# Molecular recognition of EthD by a minibinder

The target was the ethyl tert-butyl ether degradation protein EthD from Stenotrophomonas chelatiphaga.

Target sequence: MLVSYAGRLGDRFDREYYMTRHIPMVEEAWMPLGLQSTDVLFSANGDQEIAAVCLCKFKTEGAMHAALSAPETVAIMSDIERFTDIAPTRRILAGP

Starting binder sequence: MKKKEEIREELKKRASIILNIIEKYFESNPRFASFFKQLAEEVKKDVNADAVEEMIISMYNLYEKIRNKELLEEVEILKKLAKELQ

This is the structural model for those sequences.
Amino acid sequence: MLVSYAGRLGDRFDREYYMTRHIPMVEEAWMPLGLQSTDVLFSANGDQEIAAVCLCKFKTEGAMHAALSAPETVAIMSDIERFTDIAPTRRILAGP
Amino acid sequence: MKKKEEIREELKKRASIILNIIEKYFESNPRFASFFKQLAEEVKKDVNADAVEEMIISMYNLYEKIRNKELLEEVEILKKLAKELQ
Repeated sequence: MLVSYAGRLGDRFDREYYMTRHIPMVEEAWMPLGLQSTDVLFSANGDQEIAAVCLCKFKTEGAMHAALSAPETVAIMSDIERFTDIAPTRRILAGP
Repeated sequence: MKKKEEIREELKKRASIILNIIEKYFESNPRFASFFKQLAEEVKKDVNADAVEEMIISMYNLYEKIRNKELLEEVEILKKLAKELQ
């Protein structure tokens, strides 16, 4: 699952909070449900229309759906306002 | 039992109603709402059993946090329609 925050230089995105508070919250909630890794990348410069991306890898597609529909996911979505004004987009990607 | 196509059309209508409830309840908080809106939009676009089940579970989890009665009523209707689709 690829999470994308579309944005530019000047859009609020608190990278420190994201890495030290939000990502640990996601891992604590979803690793028991089959999340294997979170790989975060930030825009290298301010002109690329992407503020941040996170690649969330799950053991199976079924594990991903179970995590997304878990009660803890409401809290994860409530936390977004703490670090950004950008509404994320989510895309389901298949591996080779 | 209703024809499956009629059930799918009704599910799309209920998804649109839920989308409106979410938009109204969260008009000042689109970052939170975007996940739940996306679930309803996927059902409106293409009704399938897995998408409907994921929407039902997620909307119930949302109901437990916000206690909106209209949302619960719609979740119960979805559960009945999903059962008929199986």

All structures and binding effects described here were predicted by computation, and none was measured experimentally.

## The surface around the target's V74 and M77

The first candidate carried L62R in the binder's third helix, where L62 only grazed the target's V74. With L62R in place, the target was predicted to be engaged far worse than by the starting design, which remained the working design. No reliable bound structure emerged. So slight a contact hardly explained the loss; leucine may have supported the binder's own fold, or a charge may have been unwelcome near the nonpolar valine.

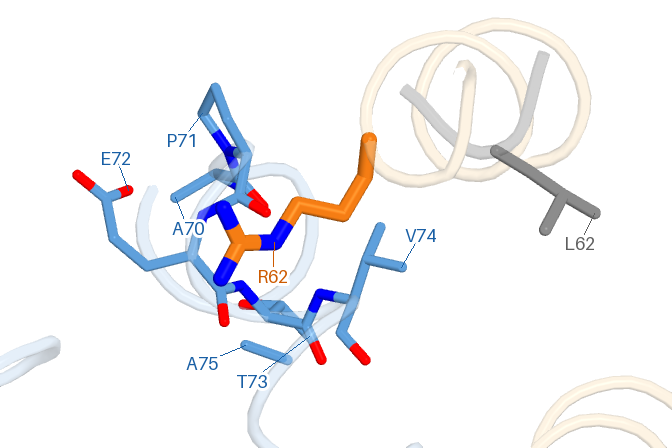
L62R laid onto the earlier design's pose, with the old side chain in gray, the new one in orange and the target's residues, including P71, T73 and V74, in blue. These views use one predicted model apiece and draw its polar contacts as dashes; only those that persist from model to model count as bonds in the text.

F35M, in the binder's second helix, replaced a ring that rested against the target's L68, T73, M77 and R90. The result was a sharp deterioration in predicted binding, and F35 was kept. The complex could not be modelled with confidence. Methionine is also hydrophobic, but its thin, flexible chain probably could not fill this site as a broad, rigid ring did.

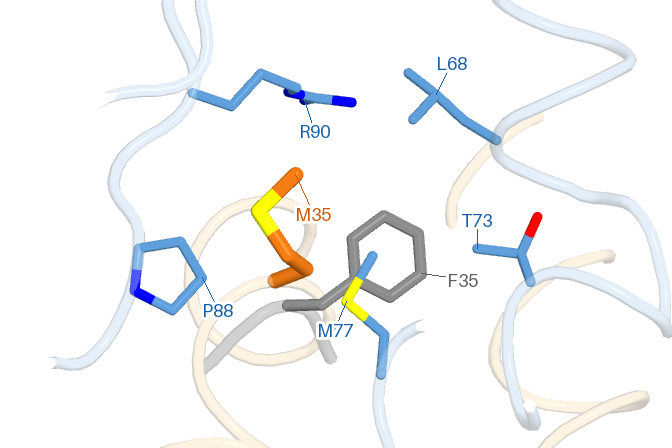
F35M with the target's L68, T73, M77 and R90.

One turn earlier in that helix, F32W enlarged a ring that lay on the target's V74, M77 and S78. For this variant, the interface was predicted to bind worse, and the substitution was dropped. W32 retained M77 and S78 but lost V74. The binder's F36 gained contact with M77, while its R31 lost the target's I80 and a hydrogen bond to the T84 backbone, and its Q38 lost a hydrogen bond to the R90 backbone. The bulkier ring may have shifted the helix.

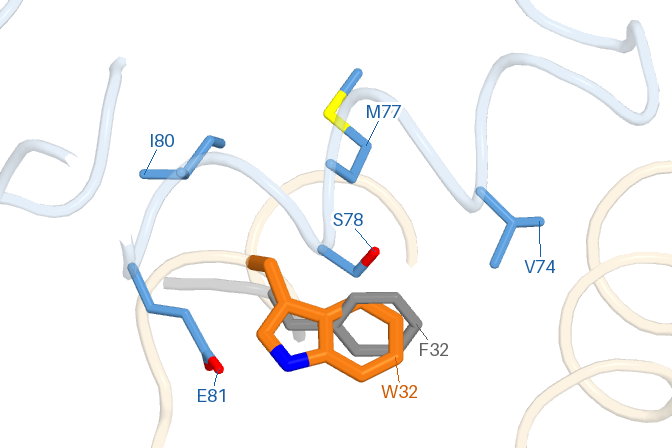
F32W with the target's V74, M77 and S78.

## The polar flanks near the target's H65 and D85

The next candidate combined E54R and L62K in the third helix. The binder's E54 had formed a hydrogen bond with the target's H65, and L62 had brushed V74. The pair rendered the binder far less potent in the prediction and was discarded. No dependable pose was found. The two effects could not be separated, although lysine brought to position 62 the same charge that had fared poorly with arginine.

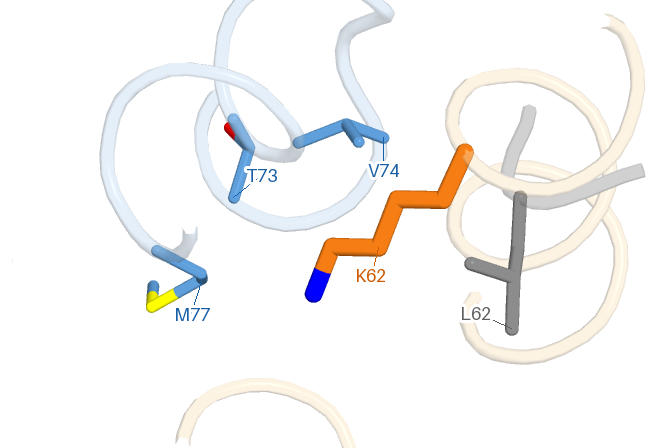
L62K laid onto the earlier design's pose, near the target's T73, V74 and M77.

R31M and Q38K were tried together in the second helix. The binder's R31 lay against the target's I80, E81, D85, I86 and A87, formed a salt bridge with D85 and hydrogen-bonded to the T84 backbone, but also sat near the like charge of R12. The binder's Q38 hydrogen-bonded to the backbone of the target's R90. Relative to the working design, the pair was expected to bind far worse, and neither was kept. The binding mode became uncertain. Lysine near R90 might have been repelled, but either substitution could have been responsible.

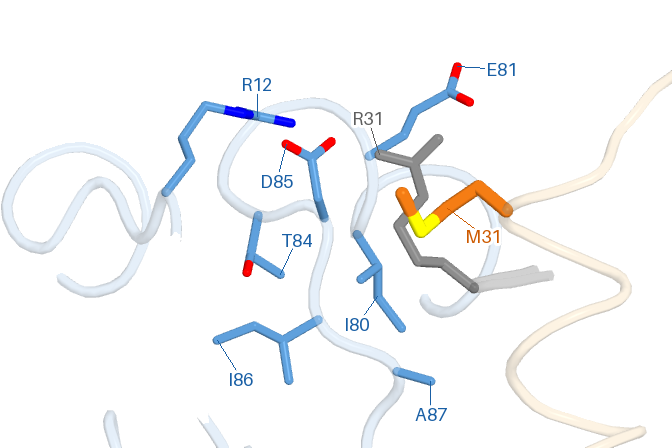
R31M with the target's R12, I80, E81, T84 and D85.

R31A cut the same arginine, with its salt bridge, backbone hydrogen bond and broad packing, down to a methyl group. With R31A in place, the target was engaged better in the prediction, and this candidate became the working design. A31 touched only the target's I80. Relief from repulsion by R12, together with the low cost of ordering a small, helix-favoring residue, may have outweighed the lost contacts. A salt bridge at an exposed edge often contributes little, because both partners must give up water to form it.

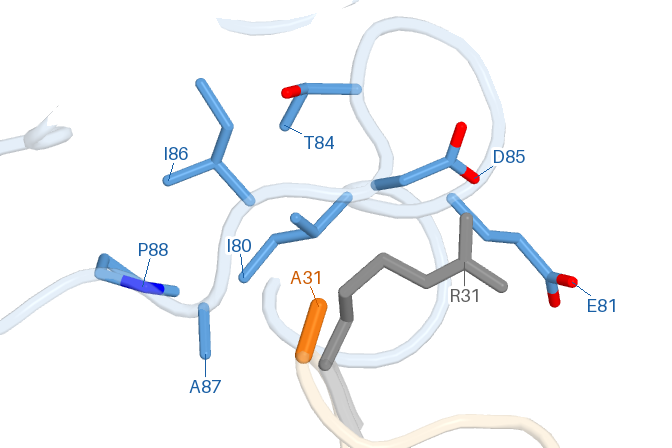
R31A with the target's I80, E81, T84 and D85.

## The target's helical face from L68 to I80

A31M was then paired with K65L. The binder's A31 touched the target's I80, while its K65, in the third helix, leaned on the target's V74. The computed outcome was a steep decline in binding, so both substitutions were set aside. No trustworthy complex was obtained. Methionine may have crowded position 31, or leucine may have lacked the reach of lysine; the pairing left the cause open.

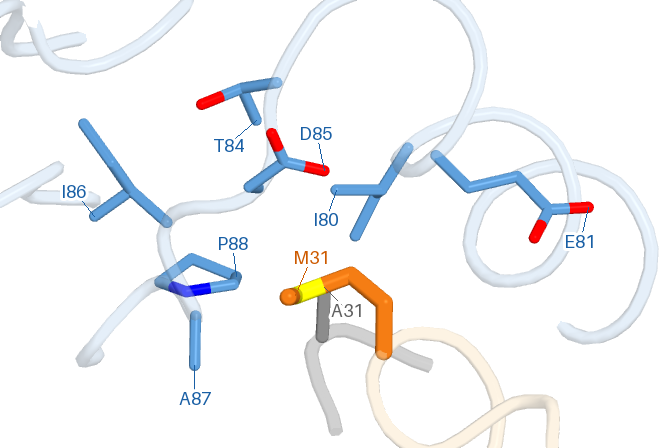
A31M with the target's I80, E81, D85 and I86.

F32Q exchanged the binder's ring on the target's V74, M77 and S78 for a polar amide. The interface of this variant was predicted to bind about as well as before, and the working design retained F32. Q32 still met M77 and S78, and the binder's F36 now packed against V74 and M77, although A31 lost the target's I80. The neighboring ring may have compensated, which suggested that position 32 did not strictly need to be aromatic.

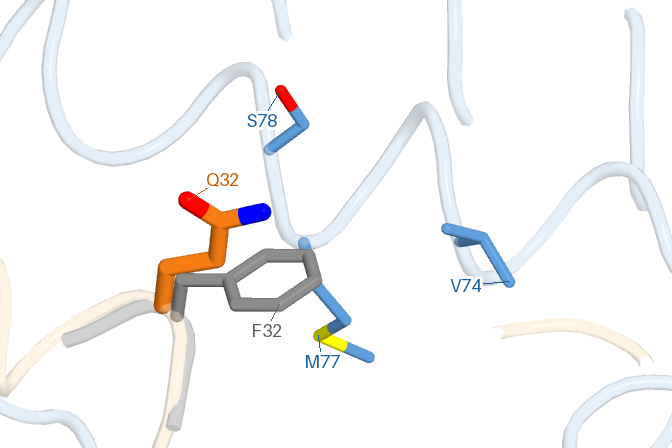
F32Q with the target's V74, M77 and S78.

In the third helix, S58L enlarged a serine that made only glancing contact with the target's L68 and S69. It rendered the binder far less potent in the prediction, and S58 stayed. The model offered no credible placement of the binder. The space here was plausibly too narrow for a branched side chain: a light contact need not mean that there is a cavity to fill.

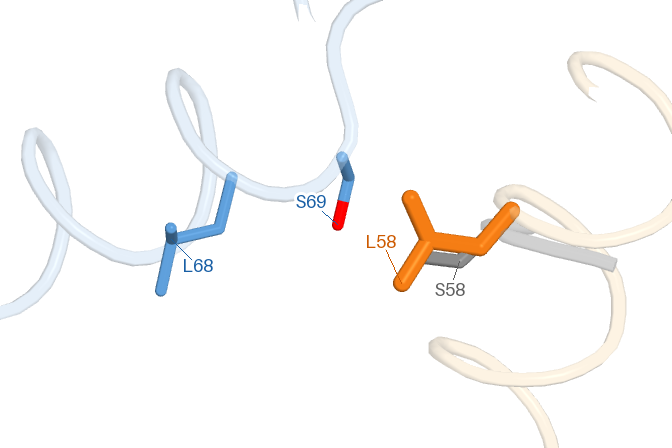
S58L with the target's L68 and S69.

E54M removed the binder's charged hydrogen-bonding partner for the target's H65. Relative to the working design, it was expected to bind better, and it was carried forward alongside R31A. M54 packed against both H65 and L68, and the binder's D50 also came to rest on H65. Methionine probably suited this spot because it could lie along the histidine ring and reach the nonpolar leucine without the cost of burying a charge.

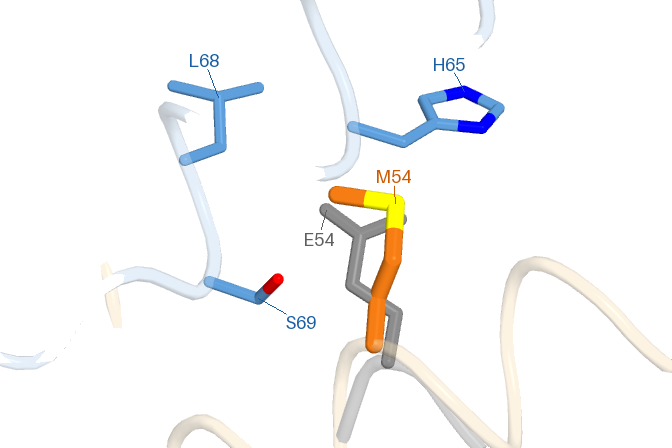
E54M with the target's H65, L68 and S69.

F32H placed a smaller, polar ring where the binder's phenylalanine covered the target's V74, M77 and S78. With F32H in place, predicted engagement of the target was far worse, and the substitution was rejected. No convincing pose remained. Polarity alone could not explain this, since glutamine had been tolerated; the rigid imidazole may have been less able to turn its nitrogens toward water.

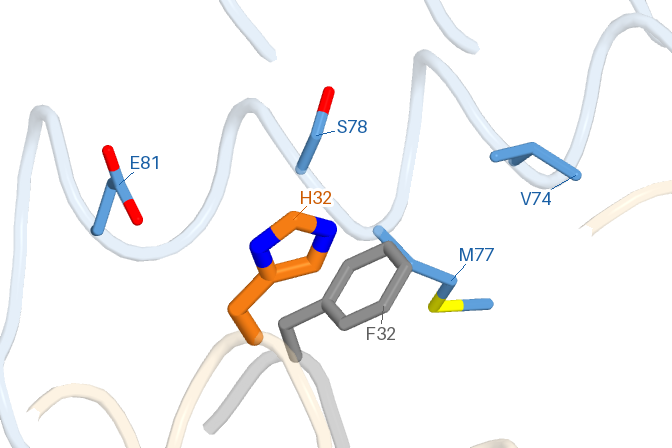
F32H with the target's V74, M77, S78 and E81.

## The rim at the target's E81 and H65

Another candidate joined N29M with L62Q. The binder's N29, in the loop before the second helix, hydrogen-bonded to the target's E81, while L62 lay at the fringe of V74. The prediction was that binding deteriorated severely, and the working design stood. The complex was not confidently resolved. Methionine could not reproduce the hydrogen bond, and position 62 had again lost its hydrophobic side chain, so either change was a plausible cause.

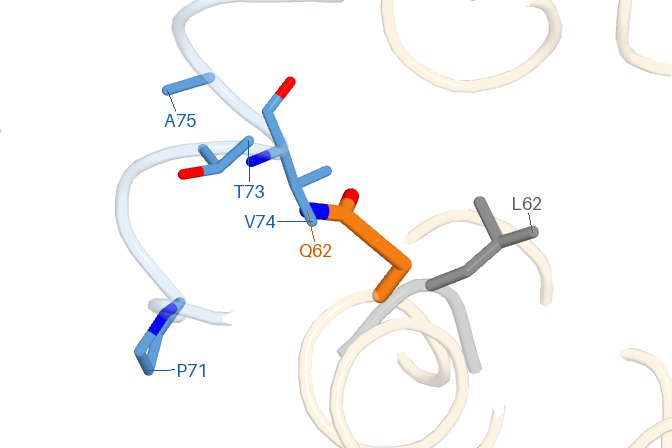
L62Q laid onto the earlier design's pose, near the target's P71, T73 and V74.

D50Q lengthened and neutralized a residue of the binder's third helix that rested on the target's H65. For this variant, the modelled interface bound essentially no differently, and D50 was retained. Q50 preserved the packing and added a hydrogen bond to H65. At the rim, that bond probably did little more than replace one with water.

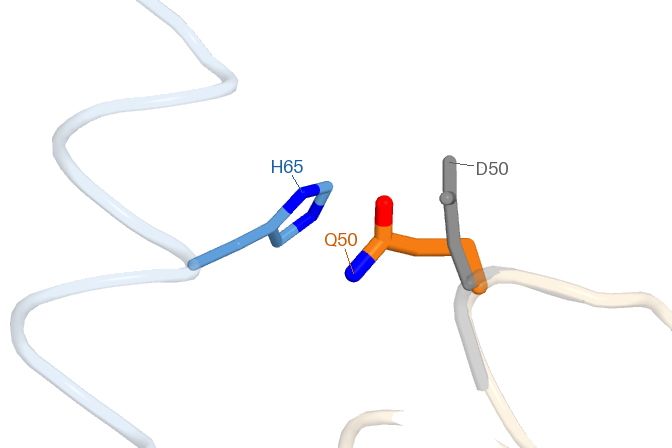
D50Q with the target's H65.

N29F, made alone, replaced the binder's hydrogen-bond donor to the target's E81 with an aromatic ring. It rendered the binder far less potent by computation, and N29 was kept. No bound arrangement could be assigned reliably. Like methionine, phenylalanine offered nothing to a carboxylate, and it may also have disturbed a loop conformation that suited asparagine.

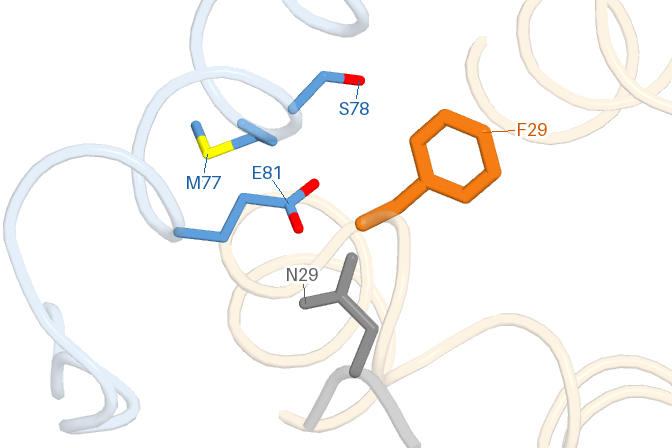
N29F laid onto the earlier design's pose, near the target's M77, S78 and E81.

## The target's S69 to S78 stretch and its A87 to R90 segment

F32Y added a hydroxyl to the binder's ring over the target's V74, M77 and S78. Relative to the working design, it was expected to bind worse and was not adopted. Y32 kept all of those partners, and the binder's N29, S34 and F36 gained packing on the target's E81, A87 and V74, respectively. The contacts did not explain the decline, though the hydroxyl may have been awkward to accommodate.

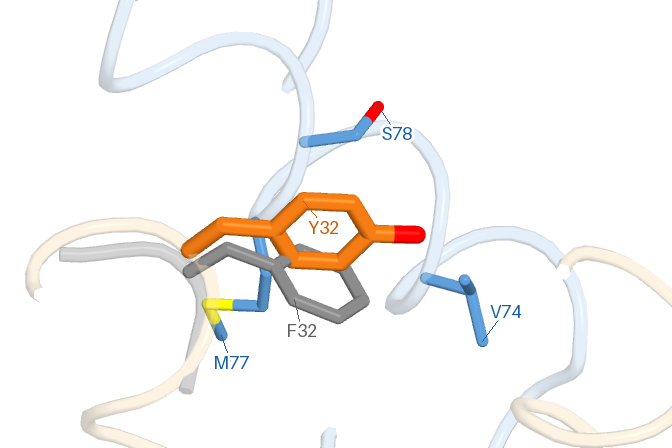
F32Y with the target's V74, M77 and S78.

N61F altered a residue of the binder's third helix that hydrogen-bonded to the backbone of the target's S69 and A70 and lay against P71. With N61F in place, the target was predicted to be engaged far worse, so asparagine remained. The model gave no secure pose. A phenyl ring cannot satisfy backbone polar groups, and it was probably too large for so close an approach.

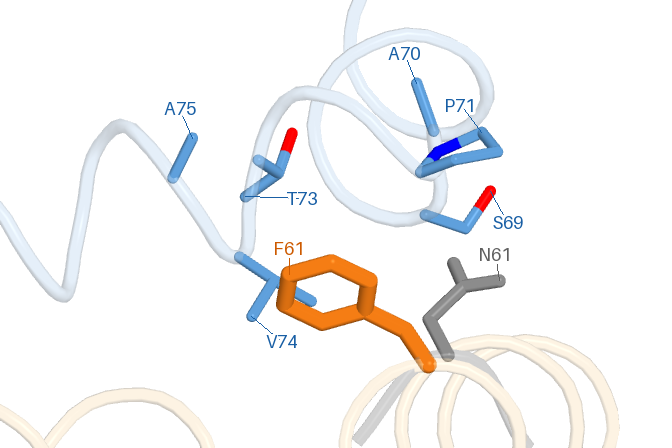
N61F laid onto the earlier design's pose, near the target's S69, A70 and P71.

F32A and I57L came together, changing the binder's ring on the target's V74, M77 and S78 and its isoleucine on S69. Predicted binding deteriorated, and neither was carried forward. A32 scarcely reached M77 and S78, whereas L57 still met S69. The binder's N29 and F36 gained packing on E81 and V74, respectively, but Q38 lost its hydrogen bond to the target's R90 backbone and D50 left H65. A gap at position 32 was a likely cause, although I57L may have contributed.

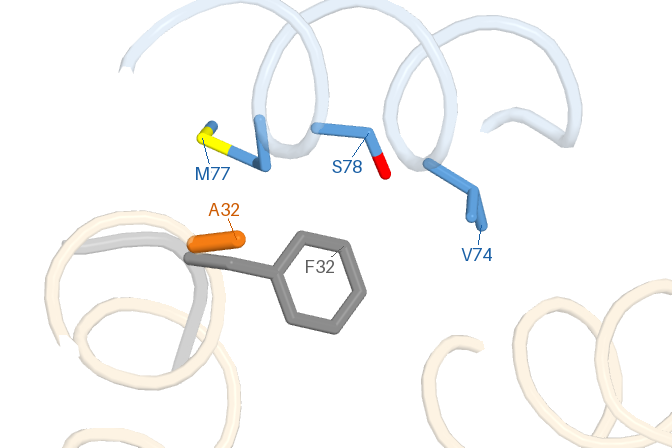
F32A with the target's V74, M77 and S78.

A31M and F35W enlarged two residues of the second helix, the alanine on the target's I80 and the phenylalanine on L68, T73, M77 and R90. For this variant, the interface was computed to bind far worse, and both were discarded. No pose could be trusted. Tryptophan may have overfilled its site, but methionine at position 31 had appeared only in poorly performing pairs, so neither could be singled out.

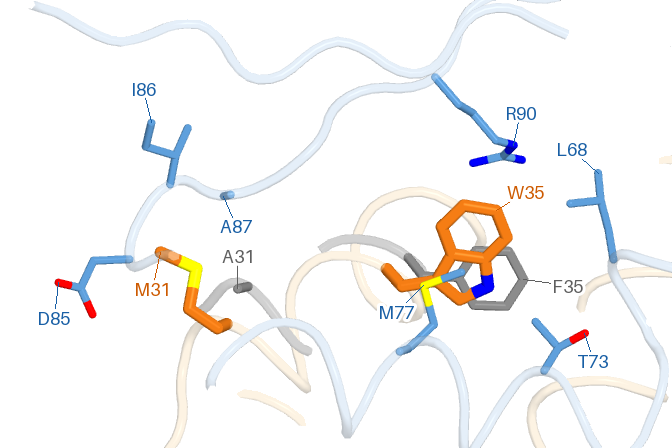
F35W and A31M with the target's L68, T73, M77, I86 and R90.

S34A and F36Y also lay in the second helix. The binder's S34 skimmed the target's A87, P88 and R90, and F36 only just reached V74. The pair rendered the binder more potent in the prediction and joined the working design. A34 packed against A87 and P88, and Y36 against M77. The binder's N29 gained packing on the target's E81 and its K65 on S78, while F35 lost T73 and D50 lost H65. Alanine may have favored the helix and suited its nonpolar partners, and tyrosine may have improved coverage of M77, but neither was tested alone.

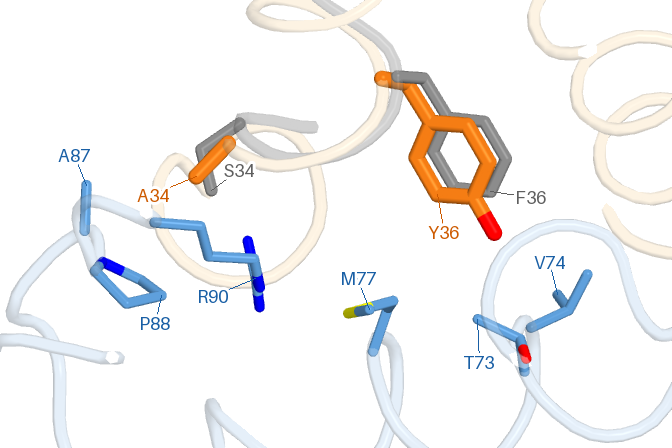
S34A and F36Y with the target's V74, M77, A87 and P88.

## What the target asked of a binder

The best design carried R31A, S34A, F36Y and E54M. It was predicted to bind far better than the starting design, with a confidently modelled interface.

Final binder sequence: MKKKEEIREELKKRASIILNIIEKYFESNPAFAAFYKQLAEEVKKDVNADAVEMMIISMYNLYEKIRNKELLEEVEILKKLAKELQ

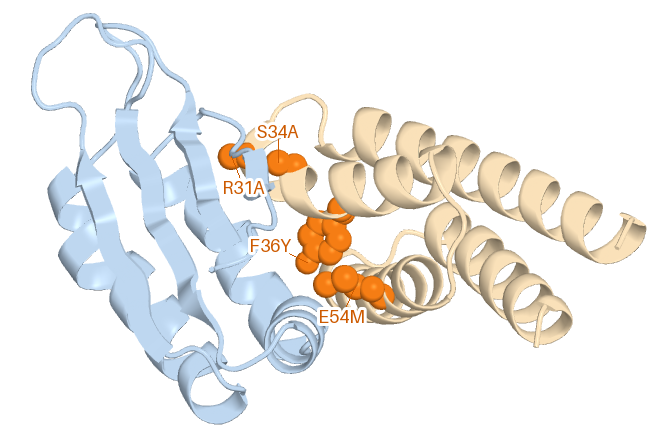
The final complex, with the target in pale blue, the binder in pale orange and the side chains that differ from the start as orange spheres.

The predictions favored a hydrophobic center around the target's M77, covered by the binder's F32, F35 and Y36. Position 35 did best with phenylalanine. At position 32, glutamine matched phenylalanine, whereas tryptophan, tyrosine and especially histidine fell short. Small side chains were favored beside this center: alanine at 31 against the target's I80, serine at 58 near L68 and S69, and alanine at 34 against A87 and P88, the last supported only jointly with Y36. Methionine at 54 was preferred to glutamate against the target's H65 and L68.

Around these, the best design kept the binder's N29 bonded to the target's E81, and N61 and Q38 bonded to the target's backbone, with I57 on S69 and K65 on V74 and S78. The predictions argued against aromatic replacements for either asparagine, bulk at 58, and a charged or polar residue in place of L62, though only arginine was tested there alone. They did not reward contacts for their own sake: an added hydrogen bond at position 50 brought no gain, and the design improved when the arginine at 31 was removed along with its salt bridge.